# Substitutions in a minibinder against a START-like domain-containing protein

The target was a START-like domain-containing protein from Prevotellaceae.

Target sequence: MSKQQVLIERELQSNSKDRIWSIISDTDKLSRWIADEIQEEGKKLHFIWGDLQSSHDSRMATIAKKVKYHYIRLKWTDEEDPNAFLELRMEKSSISDNYVLFITDFAEPDDIDTMEDLWADNLDRLHQFSGL

Starting binder sequence: SLSRKEMVQIAREGRRRGDPDYARVYSLLLRVFRRRQGFGRSGAAAAAEVAALEELLEELIRRILRRQQ

All structures and changes in binding were predicted by computer, and none was measured experimentally.

## Round 1: isoleucine in place of Leu30, histidine in place of Phe33

Both substitutions lay in the binder's second helix, where Leu30 rested against target Leu118 and Phe33 against target Asp111, Thr114, Met115 and Leu118. The variant underperformed the starting design in silico, and no reliable complex could be modelled. Histidine is smaller and more polar than phenylalanine and may have suited this partly hydrophobic patch poorly, although its effect was not isolated.

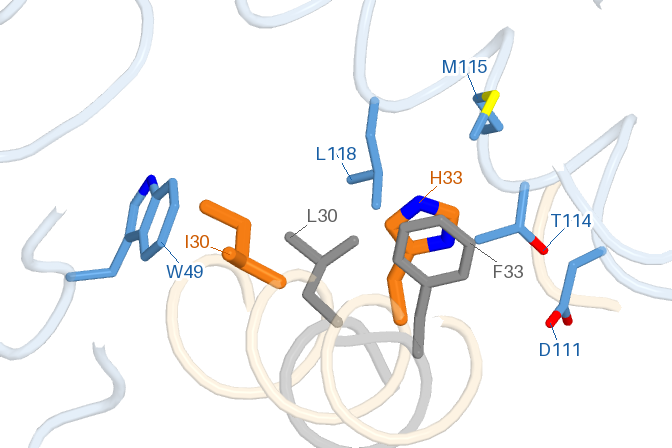
Histidine in place of Phe33 and isoleucine in place of Leu30, with old side chains gray, new ones orange, and target residues, including Met115 and Leu118, blue. Here and below, any dashes link polar atoms that lie close in one sampled model; some don't hold up in repeat predictions, and the text doesn't count them.

## Round 2: asparagine in place of Arg31, tryptophan in place of Phe39

Binder Arg31, in the second helix, hydrogen-bonded to target Ser55. In the following loop, Phe39 lay against target Trp49, Asp57, Ser58 and Arg59. Predicted affinity was lower than for the starting design, and the binder's placement became uncertain. Asparagine may have been too short to reach the serine, or tryptophan too bulky for the loop's site.

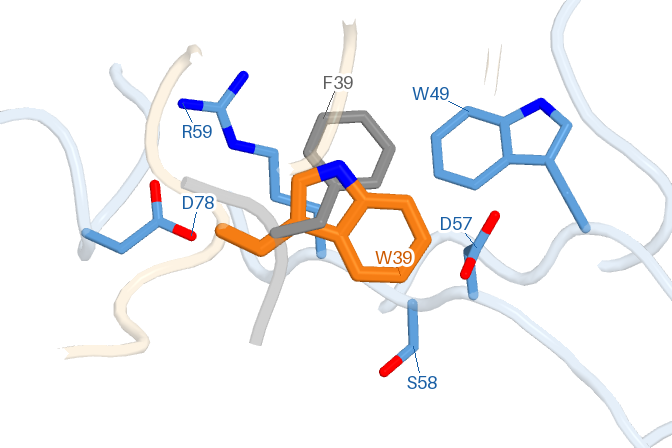
Tryptophan in place of Phe39, overlaid on the earlier pose near target Trp49, Asp57, Ser58 and Arg59.

## Round 3: methionine in place of both Arg12 and Phe33

Arg12, in the binder's first helix, formed a salt bridge with target Asp117, while Phe33 covered the patch around target Met115. The variant performed about the same in silico, so the starting design remained the running best.

Met12 only grazed target Asp117, and Met33 kept close contact with target Asp111 alone. The binder shifted, bringing its Arg4 against target Thr114 and its Tyr26 against target Trp49, which may have offset the losses.

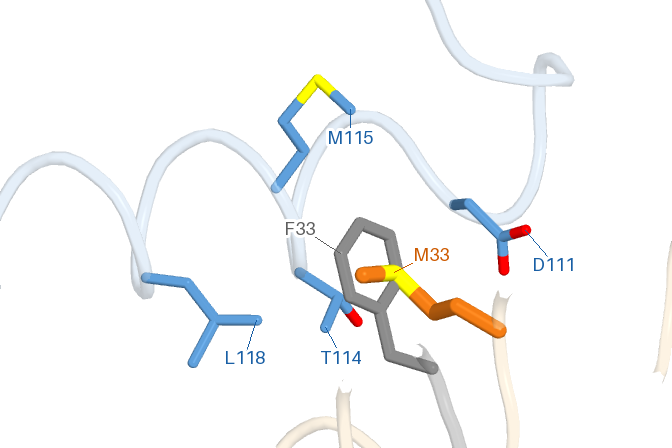
Methionine in place of Phe33, with target Asp111, Thr114, Met115 and Leu118.

## Round 4: threonine in place of Val8, isoleucine in place of Leu30

Val8, in the binder's first helix, made only glancing contact with target Thr114, and Leu30 sat against target Leu118. This pair outperformed the starting design in silico by a wide margin and became the running best.

Thr8 nestled against target Asp113 and Thr114 and hydrogen-bonded to the latter, while Ile30 preserved the leucine contact. Binder Arg4 gained a salt bridge to target Glu108 and Gln9 a hydrogen bond to target Asp113, though Arg34 lost its bridge to target Asp57. Threonine resembles valine in shape but carries a hydroxyl, which plausibly suited this polar site. A contribution from Ile30 could not be excluded.

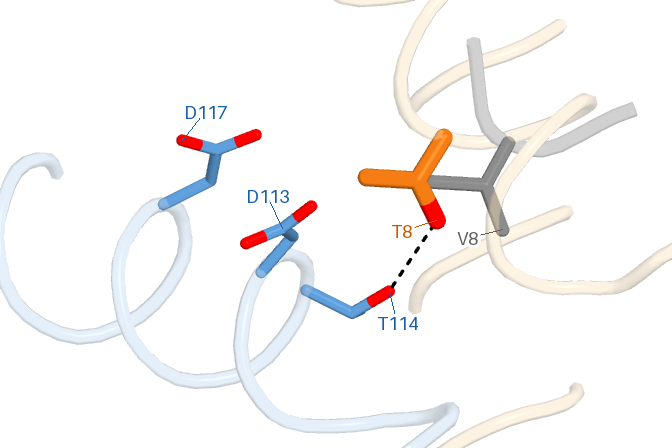
Threonine in place of Val8, with target Asp113, Thr114 and Asp117.

## Round 5: aspartate in place of Arg4, asparagine in place of Phe39

In the first helix, binder Arg4 formed salt bridges with target Glu108 and Asp111 and leaned on Asp110. Binder Phe39 by now only brushed target Asp78. Predicted affinity fell far below that of the running best, and no dependable pose emerged. Repulsion between the new carboxylate and the acidic cluster was a likely cause, though the loop substitution may also have mattered.

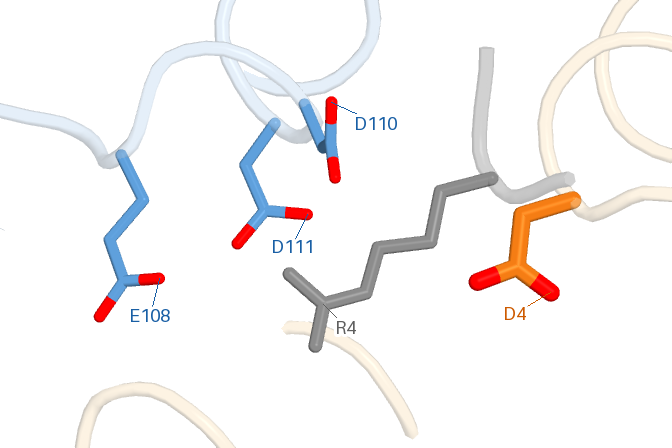
Aspartate in place of Arg4, with target Glu108, Asp110 and Asp111.

## Round 6: lysine in place of Gln9, tyrosine in place of Arg15

Along the binder's first helix, Gln9 hydrogen-bonded to target Asp113 and Arg15 paired with target Asp121. The variant heavily underperformed the running best in silico. Neither new residue held a stable contact. Binder Arg12 took up the bridge to target Asp121, while Arg4 lost contacts with target Glu108 and Asp110, suggesting a poorer alignment of this helix with the acidic surface.

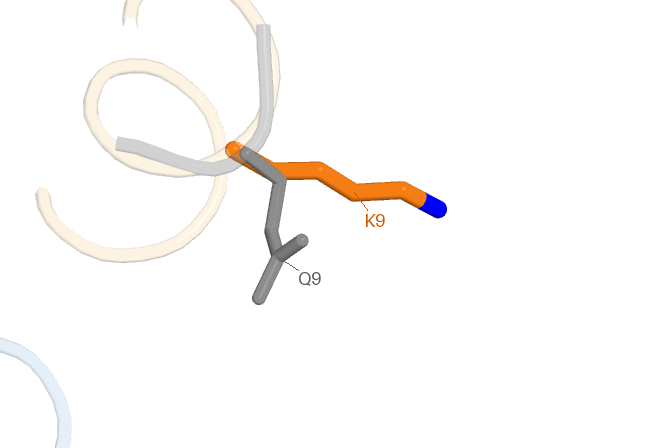
Lysine in place of Gln9, with the earlier binder overlaid on the new pose and no target residue near enough to draw.

## Round 7: threonine in place of both Arg12 and Gly40

Binder Arg12 formed a salt bridge with target Asp117 and a hydrogen bond to the backbone of Asp113. Gly40, in the binder's loop, lightly touched target Asp78. Predicted affinity was lower than for the running best.

Thr12 scarcely reached target Asp117, and Thr40 had no lasting partner. In a shifted pose, binder Arg16 paired with target Asp121, but Arg4 lost its bridge to target Glu108. Losing arginine's reach and charge may have contributed, although methionine at position 12 had been tolerated in round 3.

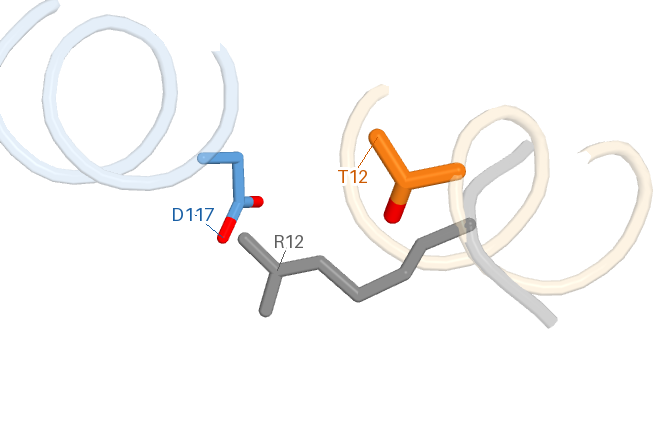
Threonine in place of Arg12 near target Asp117, with the earlier binder overlaid on the new pose.

## Round 8: leucine in place of Thr8, tryptophan in place of Arg34

Binder Thr8 hydrogen-bonded to target Thr114, and Arg34, in the second helix, lay against target Trp49. The result was a much lower predicted affinity, with no trustworthy model of the complex. Leucine added bulk and removed the hydroxyl, consistent with a preference for a small polar residue at position 8, but the large tryptophan could also have been responsible.

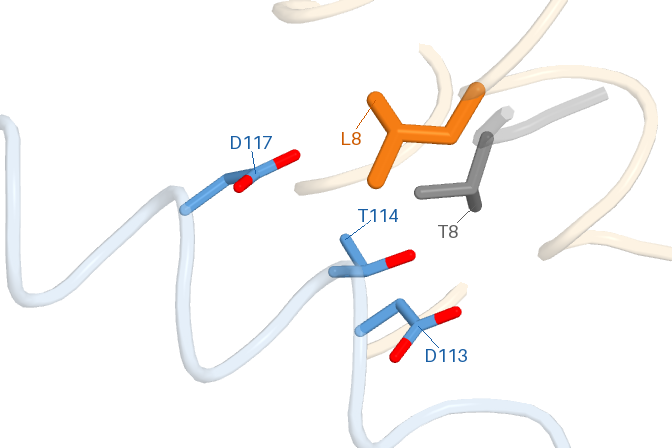
Leucine in place of Thr8, overlaid on the earlier pose near target Asp113, Thr114 and Asp117.

## Round 9: arginine in place of Lys5, serine in place of Gly38

Lys5, in the binder's first helix, formed a salt bridge with target Asp113, and loop residue Gly38 skimmed target Arg59 and Asp78. The variant outperformed the running best in silico, and both substitutions were carried forward.

Arg5 hydrogen-bonded through its backbone to target Asp110, while Ser38 added only a faint contact with target Ser58. These small differences did not clearly explain the gain.

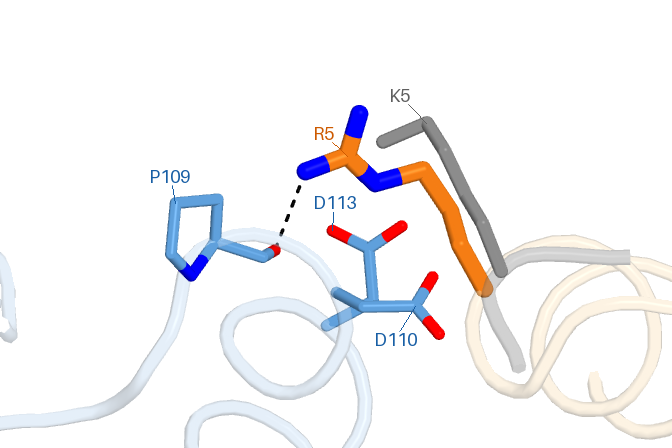
Arginine in place of Lys5, with target Pro109, Asp110 and Asp113.

## Round 10: arginine in place of Tyr26, leucine in place of Phe33

In the second helix, binder Tyr26 rested on target Asp117 and Asp121, and Phe33 still covered the patch around target Met115. Predicted affinity was higher, and this variant became the running best.

Arg26 formed salt bridges with both aspartates and hydrogen-bonded to the backbone of target Asp117. Leu33 retained contact with target Asp111, Thr114 and Met115, but not Leu118. Binder Arg35 and Ser38 gained hydrogen bonds to target Ser55 and the Ser58 backbone, respectively. Better charge pairing was a plausible explanation, though the substitutions were not tested separately.

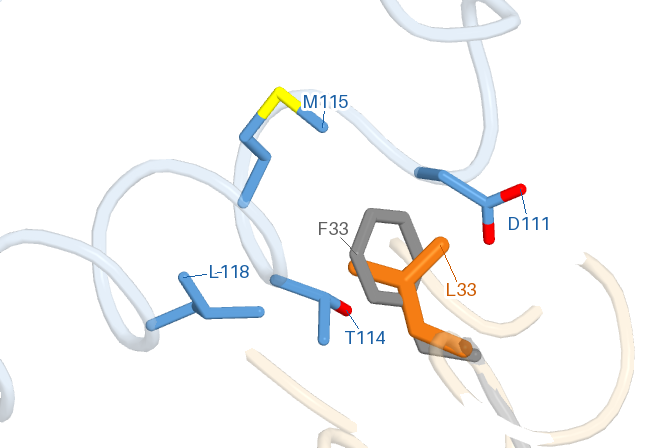
Leucine in place of Phe33, with target Asp111, Thr114, Met115 and Leu118.

## Round 11: arginine in place of Gln9, aspartate in place of Gly43

Binder Gln9 hydrogen-bonded to target Asp113, whereas loop residue Gly43 had no consistent target contact. In silico, the variant underperformed the running best by a large margin. Arg9 formed a salt bridge with target Asp113, but binder Arg35 lost its bond to target Ser55, and Gln37 its packing against target Arg59. Replacing a flexible glycine may have disturbed the loop, although Arg9 could have shared the blame.

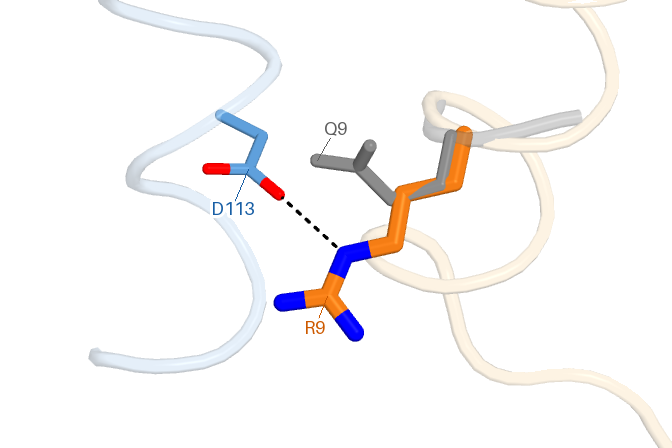
Arginine in place of Gln9, with target Asp113.

## Round 12: arginine in place of Gln9, aspartate in place of Arg16

Binder Gln9, the partner of target Asp113, was replaced alongside Arg16, a first-helix residue without a stable target contact. Predicted affinity was essentially unchanged, and the running best stood. Neither new residue engaged the target steadily. Binder Arg36 lost its bridge to target Glu108, perhaps balanced by new contacts from Arg34 to target Leu118 and from Ser38 to target Asp57.

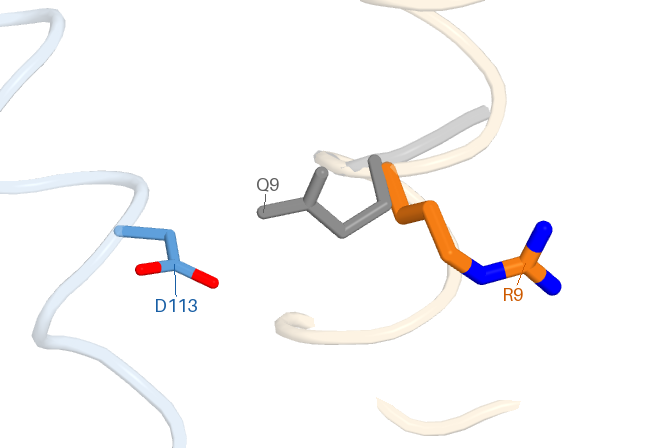
Arginine in place of Gln9, shown beside target Asp113.

## Round 13: arginine in place of Gln9, leucine in place of Val32

Binder Val32, in the second helix, had no regular target partner, unlike Gln9 with its bond to target Asp113. Predicted affinity dropped steeply relative to the running best. Neither replacement made a persistent contact, and binder Arg35, Arg36 and Gln37 lost interactions with target Asp57, Glu108 and Arg59, respectively. The end of the second helix may have been less well seated.

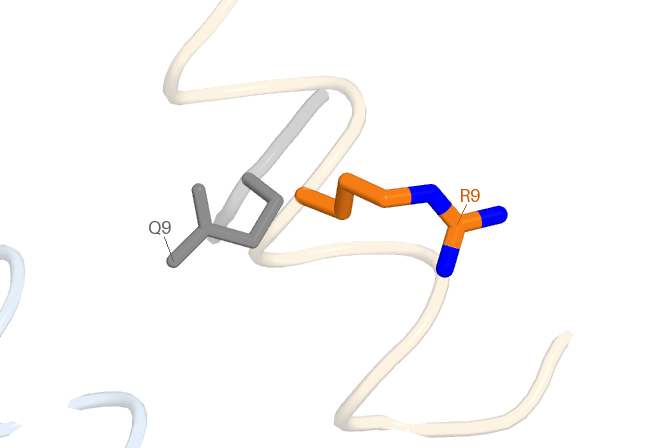
Arginine in place of Gln9, with the earlier binder overlaid on the new pose and no target residue within drawing range.

## Round 14: methionine in place of Leu2, arginine in place of Gln9

Leu2, near the binder's amino terminus, made no sustained target contact, while Gln9 bonded to target Asp113. The variant strongly underperformed the running best in silico. Neither new residue found a steady partner, the pose moved, and binder Arg4 lost its hold on target Asp110. Arg9 had now appeared in three much poorer variants and one neutral one, suggesting a liability that depended on context.

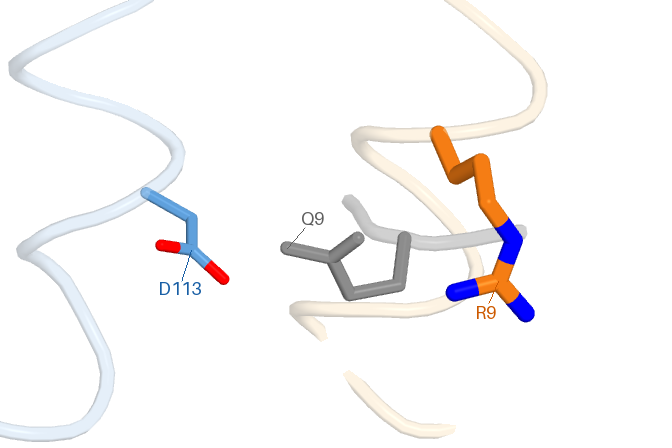
Arginine in place of Gln9, drawn with target Asp113.

## Round 15: aspartate in place of Arg16, alanine in place of Glu55

Neither Arg16 in the binder's first helix nor Glu55 in its third contacted the target consistently. The variant roughly matched the running best in silico and was not retained. The replacements likewise lacked stable contacts, which probably explained their tolerance, although binder Arg35 lost its hydrogen bond to target Ser55.

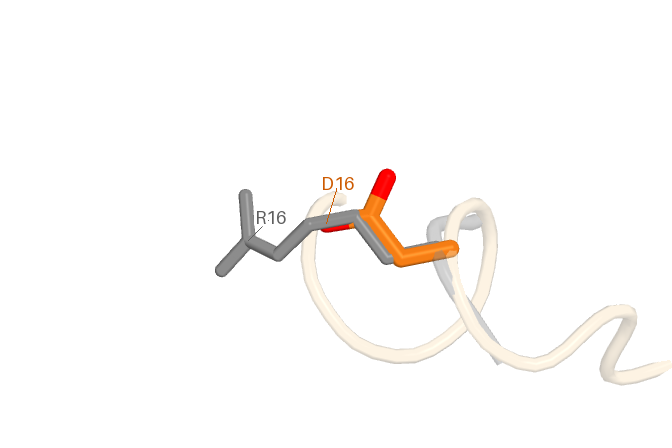
Aspartate in place of Arg16, with no target residue close enough to show.

## Round 16: leucine in place of Arg26, arginine in place of Ser38

Binder Arg26 bridged target Asp117 and Asp121, and Ser38 hydrogen-bonded to the backbone of target Ser58. Predicted affinity stayed about level, and the running best was kept. Leu26 only grazed target Asp117, while Arg38 lightly touched target Asp57, Ser58, Arg59 and Asp78. Either the Arg26 salt bridges mattered less than they appeared to, or Arg38 compensated near other acidic residues.

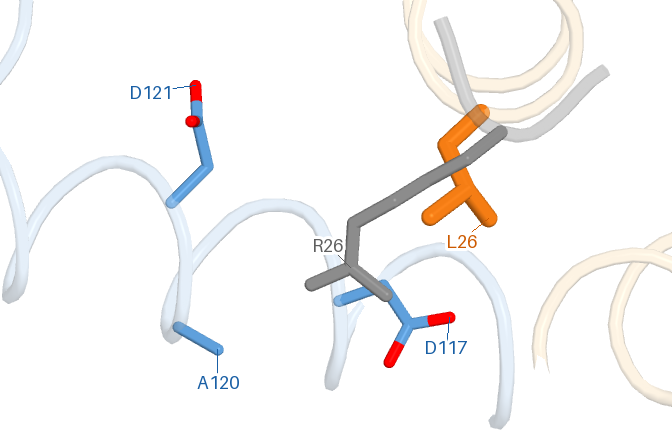
Leucine in place of Arg26, with target Asp117, Ala120 and Asp121.

## The final design and what the predictions favored

The best design overall came from round 10 and far outperformed the start in silico, with a confidently modelled interface. It carried Thr8 and Ile30 from round 4, Arg5 and Ser38 from round 9, and Arg26 and Leu33 from round 10.

Final binder sequence: SLSRREMTQIAREGRRRGDPDYARVRSLLIRVLRRRQSFGRSGAAAAAEVAALEELLEELIRRILRRQQ

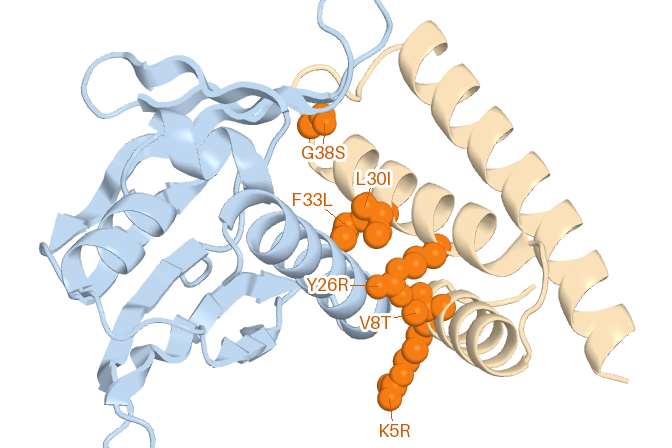
The final complex, with the target pale blue, the binder pale orange and side chains that differ from the start as orange spheres.

The predictions favored a binder that met the target's acidic stretch, from Glu108 to Asp121, with positive charge. Arginines at binder positions 4, 5, 12, 26 and 36 supplied it, although those at 12 and 26 were replaceable in some combinations. Among them, neutral hydrogen-bonding residues were preferred: a small threonine at position 8 for target Thr114, and glutamine at position 9 for target Asp113.

Hydrophobic side chains at binder positions 30 and 33 covered target Leu118 and Met115, with no need for an aromatic ring. Binder Arg34, Arg35, Gln37 and Ser38 engaged target Trp49 and the segment from Ser55 to Arg59, and binder Phe39 rested on target Asp78.

The predictions disfavored variants with an acid at position 4, a bulky residue at 8, histidine at 33, a replacement for Phe39 or, usually, a basic residue at 9, so extra positive charge was not helpful everywhere. Because every round changed two residues, each of these preferences remained an inference.